# Substitutions in a minibinder for a helix-turn-helix transcriptional regulator

Our target was a helix-turn-helix transcriptional regulator from Actinomycetes, or possibly one domain of it.

Target sequence: MSSSALIAERADVTPPARVAPLVARYSGYRYEGLPAGTHRGLPSQYVTVVLSLGKPTRTTQPGRDSDATGFAALAGGMHTRPVLIEHDGDQYGVQLDLTPRGVRTLLGMPAGELSSTVVPLDGLLRTRAGELIERLAESASWPARFAVLDEVLSRDAGRPGAPSDEVRHAWELITRNAGLVRVADIAAEVGWSRRHLAARFTAEYGLTPKEAARVVRFQRSKRLLSRPDRPALAEVAAVCGFYDQAHLAREWNELCGCPPSAWLTGEDLPFIQDGGEDAVGR

Starting binder: MTAAEEIIAVVREHLGAEAADEAEPYLRRFFAPHADHPDDALVTILVLVRLPDGGSRSLTFRFRPGDRIVYWLFEVRPDFTVAILEFR

Predicted starting complex, target first:
């Protein structure tokens, strides 16, 4: 007989106000009984921290399709190519979506220093990664685990350092406008040449302003396509600022490694990976 | 009925008794009294069955604690056509 039902659970929460500027989301997850395989860690505007409560999380580096490495705790920088996550059918852990401010105040460096790489978390956070994992594992419930995160992240925050107001404003123009902003207009608004903006922005975030805008548009298209009542691909392209459906498909091939239709039909966990607050059309 | 019982019943109806029986221990552990989720958490549960022809059928449940459980039933056929069989 074929294998039985697969079950996956995920709980996504916005941290309390004192943590939310640093970490946009906690995601607790437990996946059991899946066939062994891979799924994609997709580009986003966040630095991703993953803490394993089970087996190490095995990932490739962005843009690689082999040579996965196991991590008990990892930090994944912002990237423009997929990370492949190998698994044997069981995955159990917590994901944190760090904002660029969170990277500076919790890890003591600009997000750009982690650009396009996945590294061990050890030594980056003030609390040892093993100690944090032990405390999470000792907790019996997701609320208790998230309370541990609230405590530790509040305590470990406070490292000095900030980008200039211009660099921060440029980031905010891109993210608040869903990537629907021209680099020339950003440069003009902050009073810089495009070249100076690109250099300062990339040093801070590890993406050029153009790449950041592409990632943000991609994230929006992923959210729309993950809804059961999703618009047609041509409408998704228009709404998200792609020239046409073919342009959307090319961006998806580059950022995701496959076109939208293949992603929707080929991923074992397409809707659970969304993690979006608007999965039911909000 | 409890949230776990509601989800198990929907799984049984759309994915069959074997799928529901296999999912039940996981769902009951998930909703055990000591396994509460934060009030503002967005919870997603997916139950997927591989079909003999190589396709799949799945239910995704999404809700915040205390709110109505939203779910949808997807079927992916071997030729990669997708059908949303139910959304409620």
């Amino acid at each position: 007989m074929s294998s039985s039902a697969l079950i996956a659970e995920r709980a996504d929460v916005t941290p309390p106000a004192r943590v939310a500027p640093l970490v946009a989301r906690y995601s607790g997850y437990r996946y059991e009984g899946l066939p062994a395989g891979t799924h994609r860690g997709l580009p986003s505007q966040y630095v991703t921290v993953v803490l394993s409560l089970g087996k190490p999380t095995r990932t490739t580096q962005p843009g690689r399709d082999s040579d996965a490495t196991g991590f008990a705790a990892l930090a994944g920088g912002m990237h423009t190519r997929p990370v492949l996550i190998e698994h044997d059918g069981d995955q159990y852990g917590v994901q944190l979506d760090l904002t660029p401010r969170g990277v500076r105040t919790l890890l003591g460096m600009p997000a750009g220093e982690l650009s396009s790489t996945v590294v061990p978390l050890d030594g980056l956070l003030r609390t040892r990664a093993g100690e944090l994992i032990e405390r999470l594992a000792e907790s019996a419930s997701w609320p208790a685990r998230f309370a541990v995160l609230d405590e530790v992240l509040s305590r470990d925050a406070g490292r000095p350092g900030a980008p200039s107001d211009e660099v921060r404003h440029a980031w905010e123009l891109i993210t608040r406008n869903a990537g629907l902003v021209r680099v020339a207009d950003i440069a003009a608004e902050v009073g810089w040449s495009r070249r100076h903006l690109a250099a300062r922005f990339t040093a801070e975030y590890g993406l050029t302003p153009k790449e950041a805008a592409r990632v943000v548009r991609f994230q929006r298209s992923k959210r729309l396509l993950s809804r059961p009542d999703r618009p047609a691909l041509a409408e998704v392209a228009a709404v998200c600022g792609f020239y046409d459906q073919a342009h959307l498909a090319r961006e998806w091939n580059e950022l995701c490694g496959c076109p939208p239709s293949a992603w929707l039909t080929g991923e074992d966990l397409p809707f659970i990976q969304d993690g979006g607050e608007d999965a039911v059309g909000r | 009925m409890t949230a776990a019982e509601e989800i198990i019943a929907v799984v049984r109806e759309h994915l069959g008794a074997e799928a529901a029986d296999e999912a039940e221990p996981y769902l009951r552990r998930f909703f055990a009294p000591h396994a509460d989720h934060p009030d503002d958490a967005l919870v997603t549960i997916l139950v997927l069955v591989r079909l003999p022809d190589g396709g799949s059928r799945s239910l995704t449940f999404r809700f915040r604690p205390g709110d109505r459980i939203v779910y949808w039933l997807f079927e992916v056929r071997p030729d990669f056509t997708v059908a949303i069989l139910e959304f409620r």

All structures and changes in binding described here were predicted by computation, and none was checked by measurement.

## 1. W72->I

Let's begin in the binder's third strand, where W72 rested against target P228 and F271. Replacing it with isoleucine was predicted to impair binding severely, and the starting design remained the current lead. The mutant could not be placed reliably on the target. Perhaps isoleucine was too small to stand in for the broad ring.

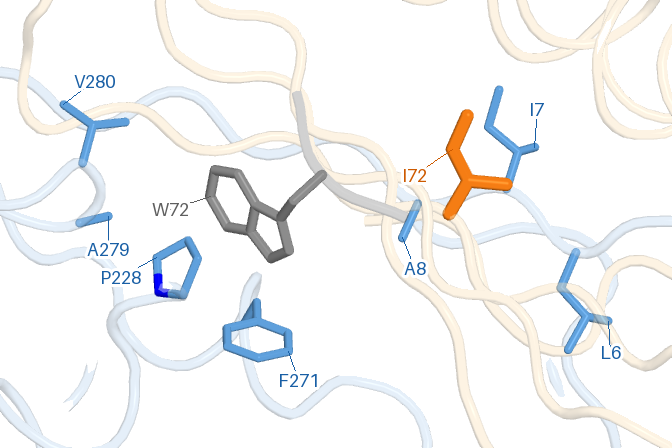
W72->I laid onto the earlier design's pose near target P228 and F271, with the old side chain gray, the new one orange and target residues blue. Only one of the repeated predictions is pictured each time, with dashes for its possible hydrogen bonds; the description keeps to bonds found in a majority of the models.

## 2. R29->Q

In the binder's second helix, R29 sat near another positive charge, target R30. Substituting uncharged glutamine was predicted to be neutral and was not kept. Q29 made no consistent target contact, so the repulsion had probably cost little.

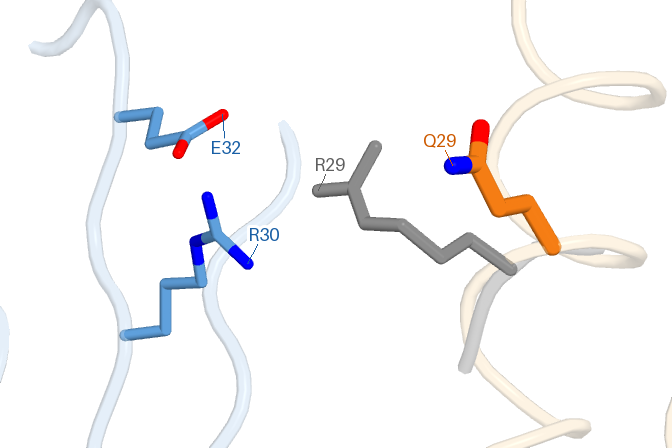
R29->Q beside target R30 and E32.

## 3. F74->W

Back on the third strand, binder F74, which lay against target F271, became tryptophan. Predicted affinity increased, and this mutant became the current lead. W74 had the same partner, and its larger ring may have covered that aromatic surface more fully.

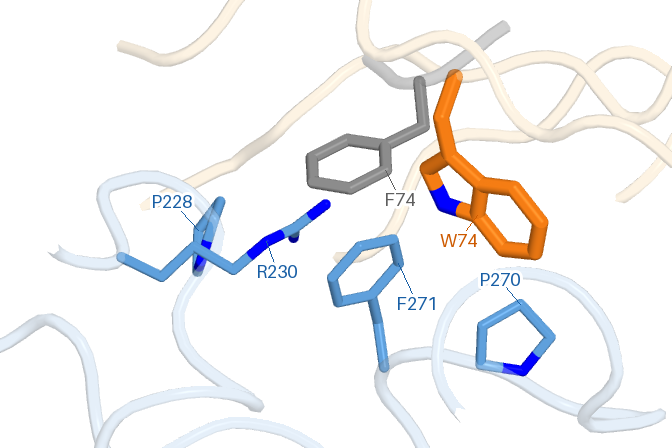
F74->W with target P228, P270 and F271.

## 4. F87->A

Binder F87, on the fourth strand, contacted target P228 and D229. Cut back to alanine, it came out behind in the prediction, so phenylalanine stayed. A87 only grazed target P228, suggesting that the ring had supplied useful packing.

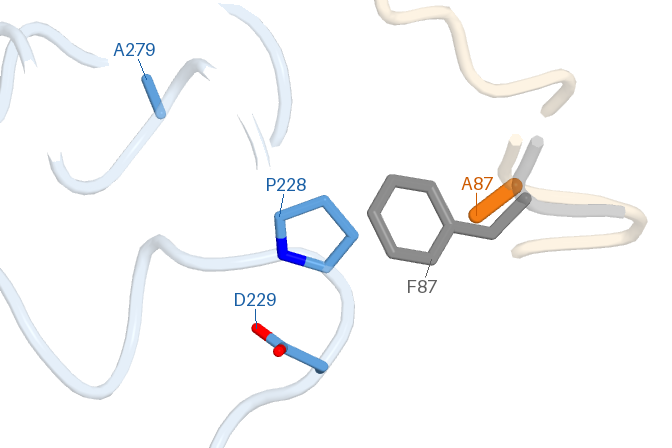
F87->A near target P228 and D229.

## 5. R62->A

Now consider the binder's second strand, where R62 hydrogen-bonded to the backbone of target F271. Alanine left predicted affinity about the same, and the current lead stood. A62 touched target G276, while binder P38 gained contact with target V13, and binder L42 with target G276 and E277. Either the hydrogen bond mattered little or the new packing compensated.

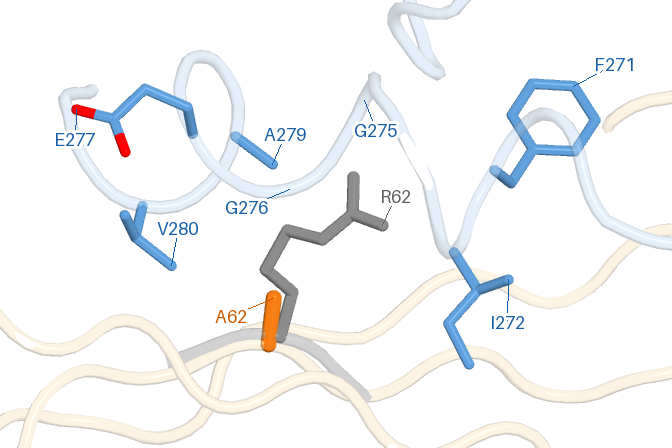
R62->A with target F271 and G276.

## 6. R62->P

What about exchanging that arginine, and its bond to target F271, for proline? This substitution was predicted to be strongly deleterious and was dropped. No dependable bound arrangement emerged. Since alanine was tolerated, the likely trouble was the backbone: proline lacks an amide hydrogen and fits poorly within a strand.

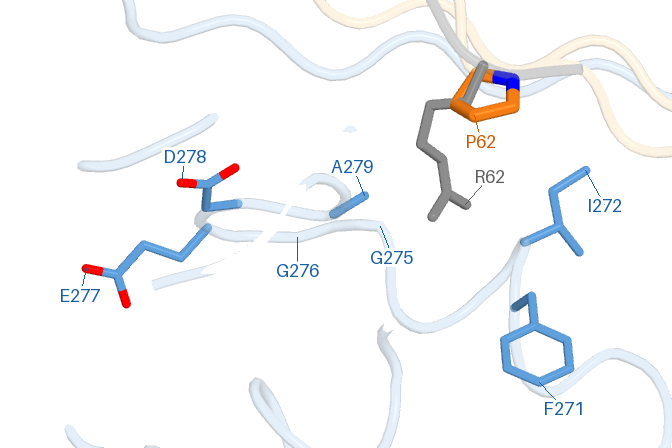
R62->P near target F271, I272 and G276.

## 7. P33->D

Binder P33, late in the second helix, touched target S141 and was changed to aspartate. The mutant came out ahead in the prediction and took over as the current lead. D33 itself only brushed target A140 and S141, but neighboring binder H34 now met target S141 and W142 and hydrogen-bonded to the latter's backbone. Removing proline may have let the helix end settle against the target.

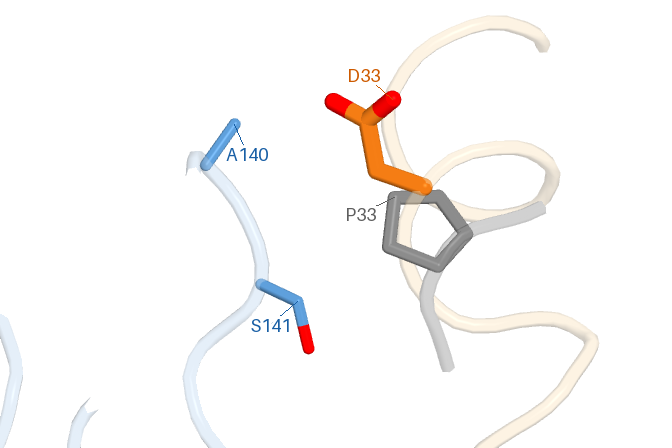
P33->D beside target A140 and S141.

## 8. R62->G

Binder R62 now had a salt bridge to target D274 as well as its bond to target F271. With glycine there, predicted affinity decreased, and arginine was retained. G62 scarcely reached target V280. Among other shifts, binder R50 gained a salt bridge to target D268, while binder W74 lost target P270. Glycine, like proline, probably supported the strand less well than alanine or arginine.

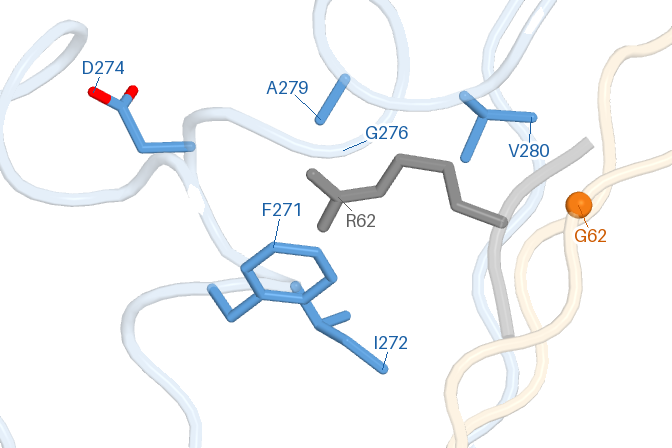
R62->G with target F271, D274 and V280.

## 9. H34->N

At the end of the second helix, binder H34 lay against target S141, W142 and P143 and bonded to the W142 backbone. Asparagine was predicted to improve binding and was carried forward. N34 kept that bond and the P143 contact. Binder D33 gained a backbone hydrogen bond to target S141, and binder L46 and T60 reached target I272 and F271, respectively. The smaller polar side chain may have allowed a closer fit.

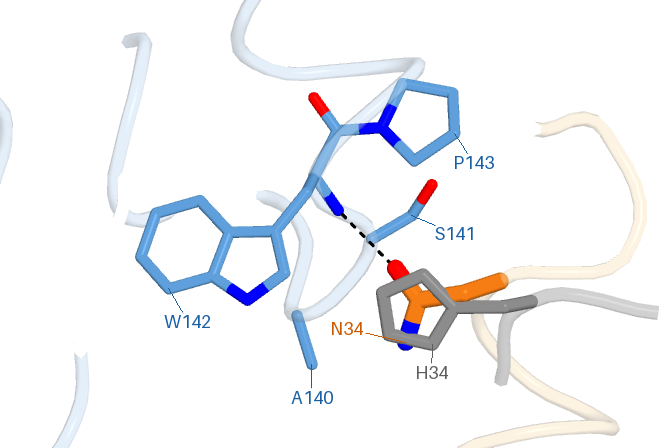
H34->N with target S141, W142 and P143.

## 10. E18->W

At the other end of that helix, binder E18 skimmed target M1 and S3. A tryptophan mutant came out level in the prediction and was not adopted. W18 leaned on target S3, but binder Y26 lost its hydrogen bond to target E9, and binder V49 lost target A5. Gains and losses may have cancelled.

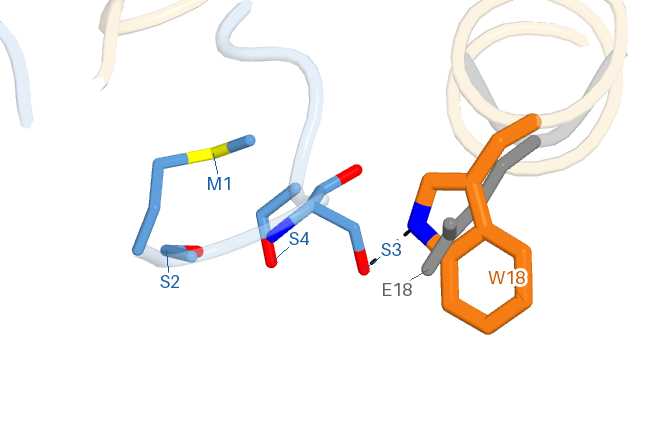
E18->W beside target M1, S2, S3 and S4.

## 11. W72->P

We return to binder W72, which by now touched target P228, F271 and A279. With proline, predicted affinity decreased sharply, so the current lead was unchanged. P72 held no lasting target contact, and binder L46, T60 and W74 lost packing along target P270 to I272. As with isoleucine, losing the ring was a likely cause, perhaps compounded here by strand distortion.

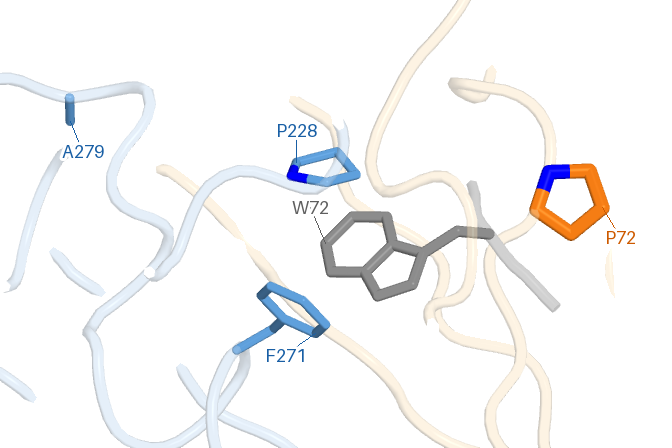
W72->P with target P228, F271 and A279.

## 12. V76->R

Further along the third strand, binder V76 had no regular partner on the target. Arginine there was predicted to be beneficial and joined the current lead. R76 hydrogen-bonded to the backbone of target T265 and E267. Its long side chain apparently brought donors to carbonyl groups that valine could neither reach nor bond with.

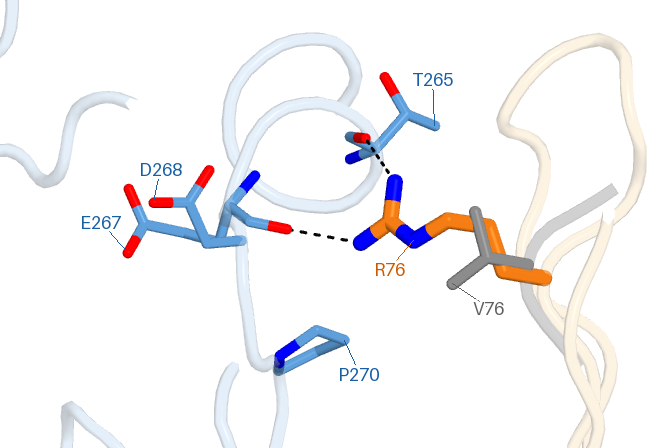
V76->R near target T265, E267 and D268.

## 13. T44->D

In the first strand, binder T44 paired backbone to backbone with target R10 and touched target I272. Aspartate was predicted to impair binding and was set aside. The pairing survived, but the I272 contact disappeared, as did that between binder P38 and target P143. Threonine's branched, partly nonpolar side chain probably suited both the strand and the nearby isoleucine better than a charge did.

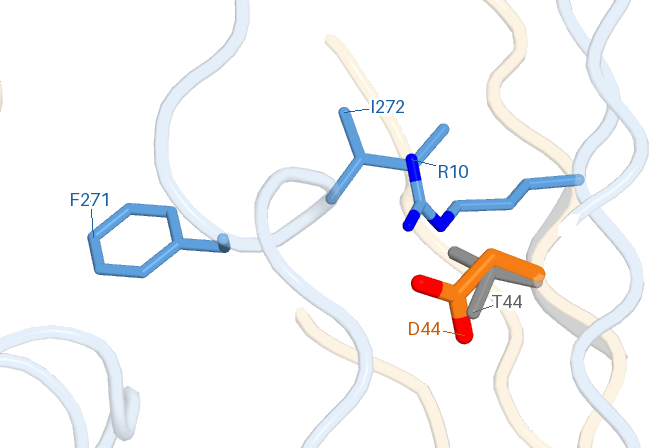
T44->D with target R10 and I272.

## 14. H37->L/F80->G

Here two substitutions came together. Binder H37, a loop residue against target P143, became leucine, and binder F80, in the fourth strand and just within reach of target T265, became glycine. Predicted affinity increased, and both were kept. L37 contacted target A11 as well as P143, while G80 stayed marginal. Nearby, binder N34 gained packing with target W142 and binder D36 with target P143, and binder P38 moved from target P143 to V13. Better nonpolar packing around the loop is plausible, but neither substitution was tested alone.

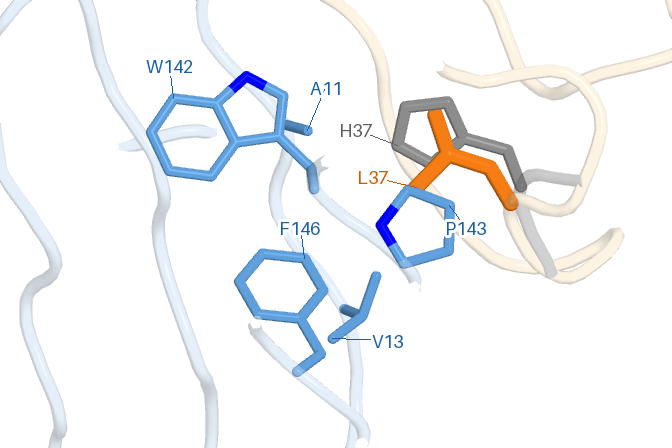
H37->L near target A11, V13 and P143.

## 15. L42->D

Binder L42, in the first strand, paired with the backbone of target D12 and lay against target G276 and D278. Aspartate was predicted to be neutral, and leucine stayed. D42 retained only the backbone pairing, which suggests that the side-chain packing contributed little.

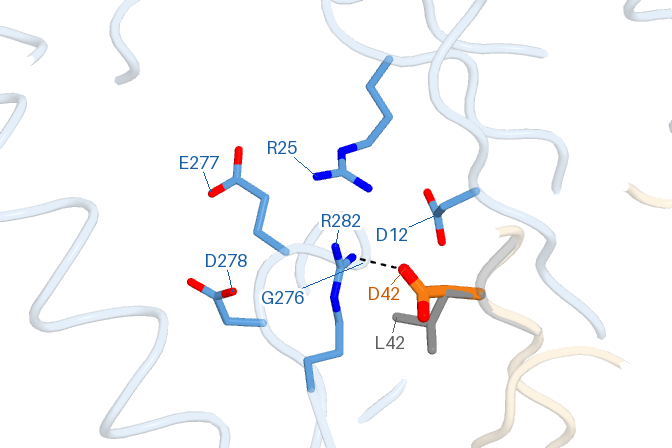
L42->D with target D12, G276 and D278.

## 16. A41->K

In the adjoining loop, binder A41 lightly touched target D12 and V13. The lysine mutant came out far behind in the prediction and was discarded. K41 pressed against target V13 and F146, while binder N34, L37 and P38 lost packing with target W142, A11 and V13, respectively. Gains elsewhere, including a salt bridge from binder D67 to target R282, did not compensate. A long, charged side chain probably crowded this nonpolar patch.

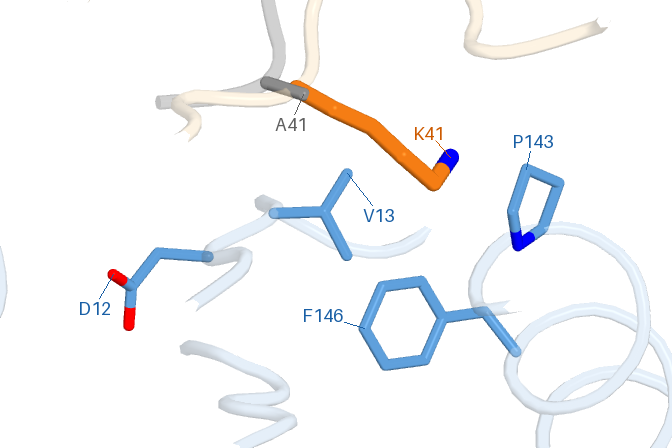
A41->K beside target V13, P143 and F146.

## 17. F30->I/R62->P

Binder F30, in the second helix against target E9, became isoleucine, while binder R62, bonded to the backbone of target F271, became proline. The pair was predicted to be deleterious and was not kept. I30 still met target E9, and P62 touched target G276 and V280 without arginine's bond. Binder Y26 and N34 also lost their hydrogen bonds to target E9 and W142, respectively. Proline's earlier result makes it a suspect, although isoleucine's share was not isolated.

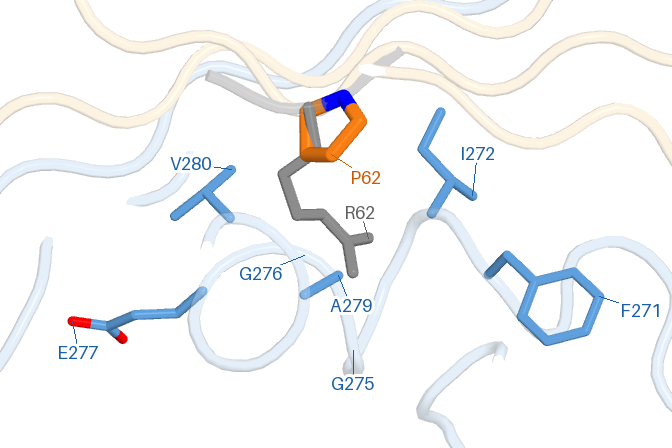
R62->P with target F271, G276 and V280.

## The resulting design and the target's preferences

The best design overall was mutant 14, carrying P33->D/H34->N/H37->L/F74->W/V76->R/F80->G. It came out far ahead of the start in the prediction, with a confidently modelled interface.

Final binder: MTAAEEIIAVVREHLGAEAADEAEPYLRRFFADNADLPDDALVTILVLVRLPDGGSRSLTFRFRPGDRIVYWLWERRPDGTVAILEFR

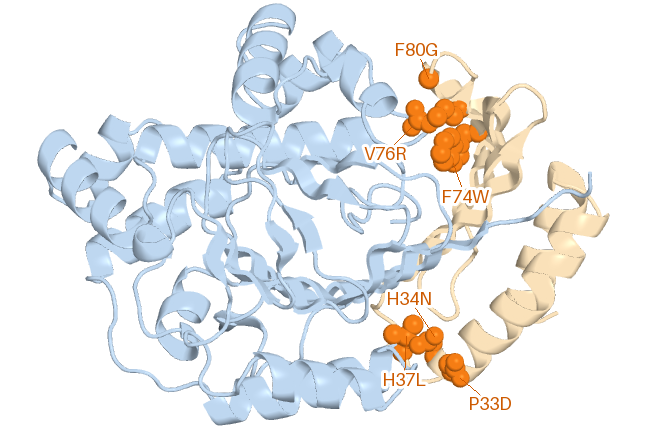
The whole final complex, with the target pale blue, the binder pale orange and side chains that differ from the start as orange spheres.

So what did the predictions favor? At the center of the interface, binder L42, T44, L46 and L48 paired backbone to backbone with target D12, R10, A8 and L6. Threonine was preferred to aspartate at binder position 44, whereas position 42 tolerated aspartate.

Around target P228 and F271, the predictions favored large aromatic side chains: binder W72, W74 and F87. Beside them, binder position 76 benefited from a long hydrogen-bond donor reaching the target backbone. Against target S141 to P143, they favored the compact polar binder residues D33 and N34, with nonpolar L37 nearby, though L37 was assessed only together with G80.

The predictions argued against shrinking the rings at binder positions 72 and 87, putting proline or glycine into the strand at 62, placing a negative charge at 44, and replacing the small alanine at 41 with a long, charged side chain.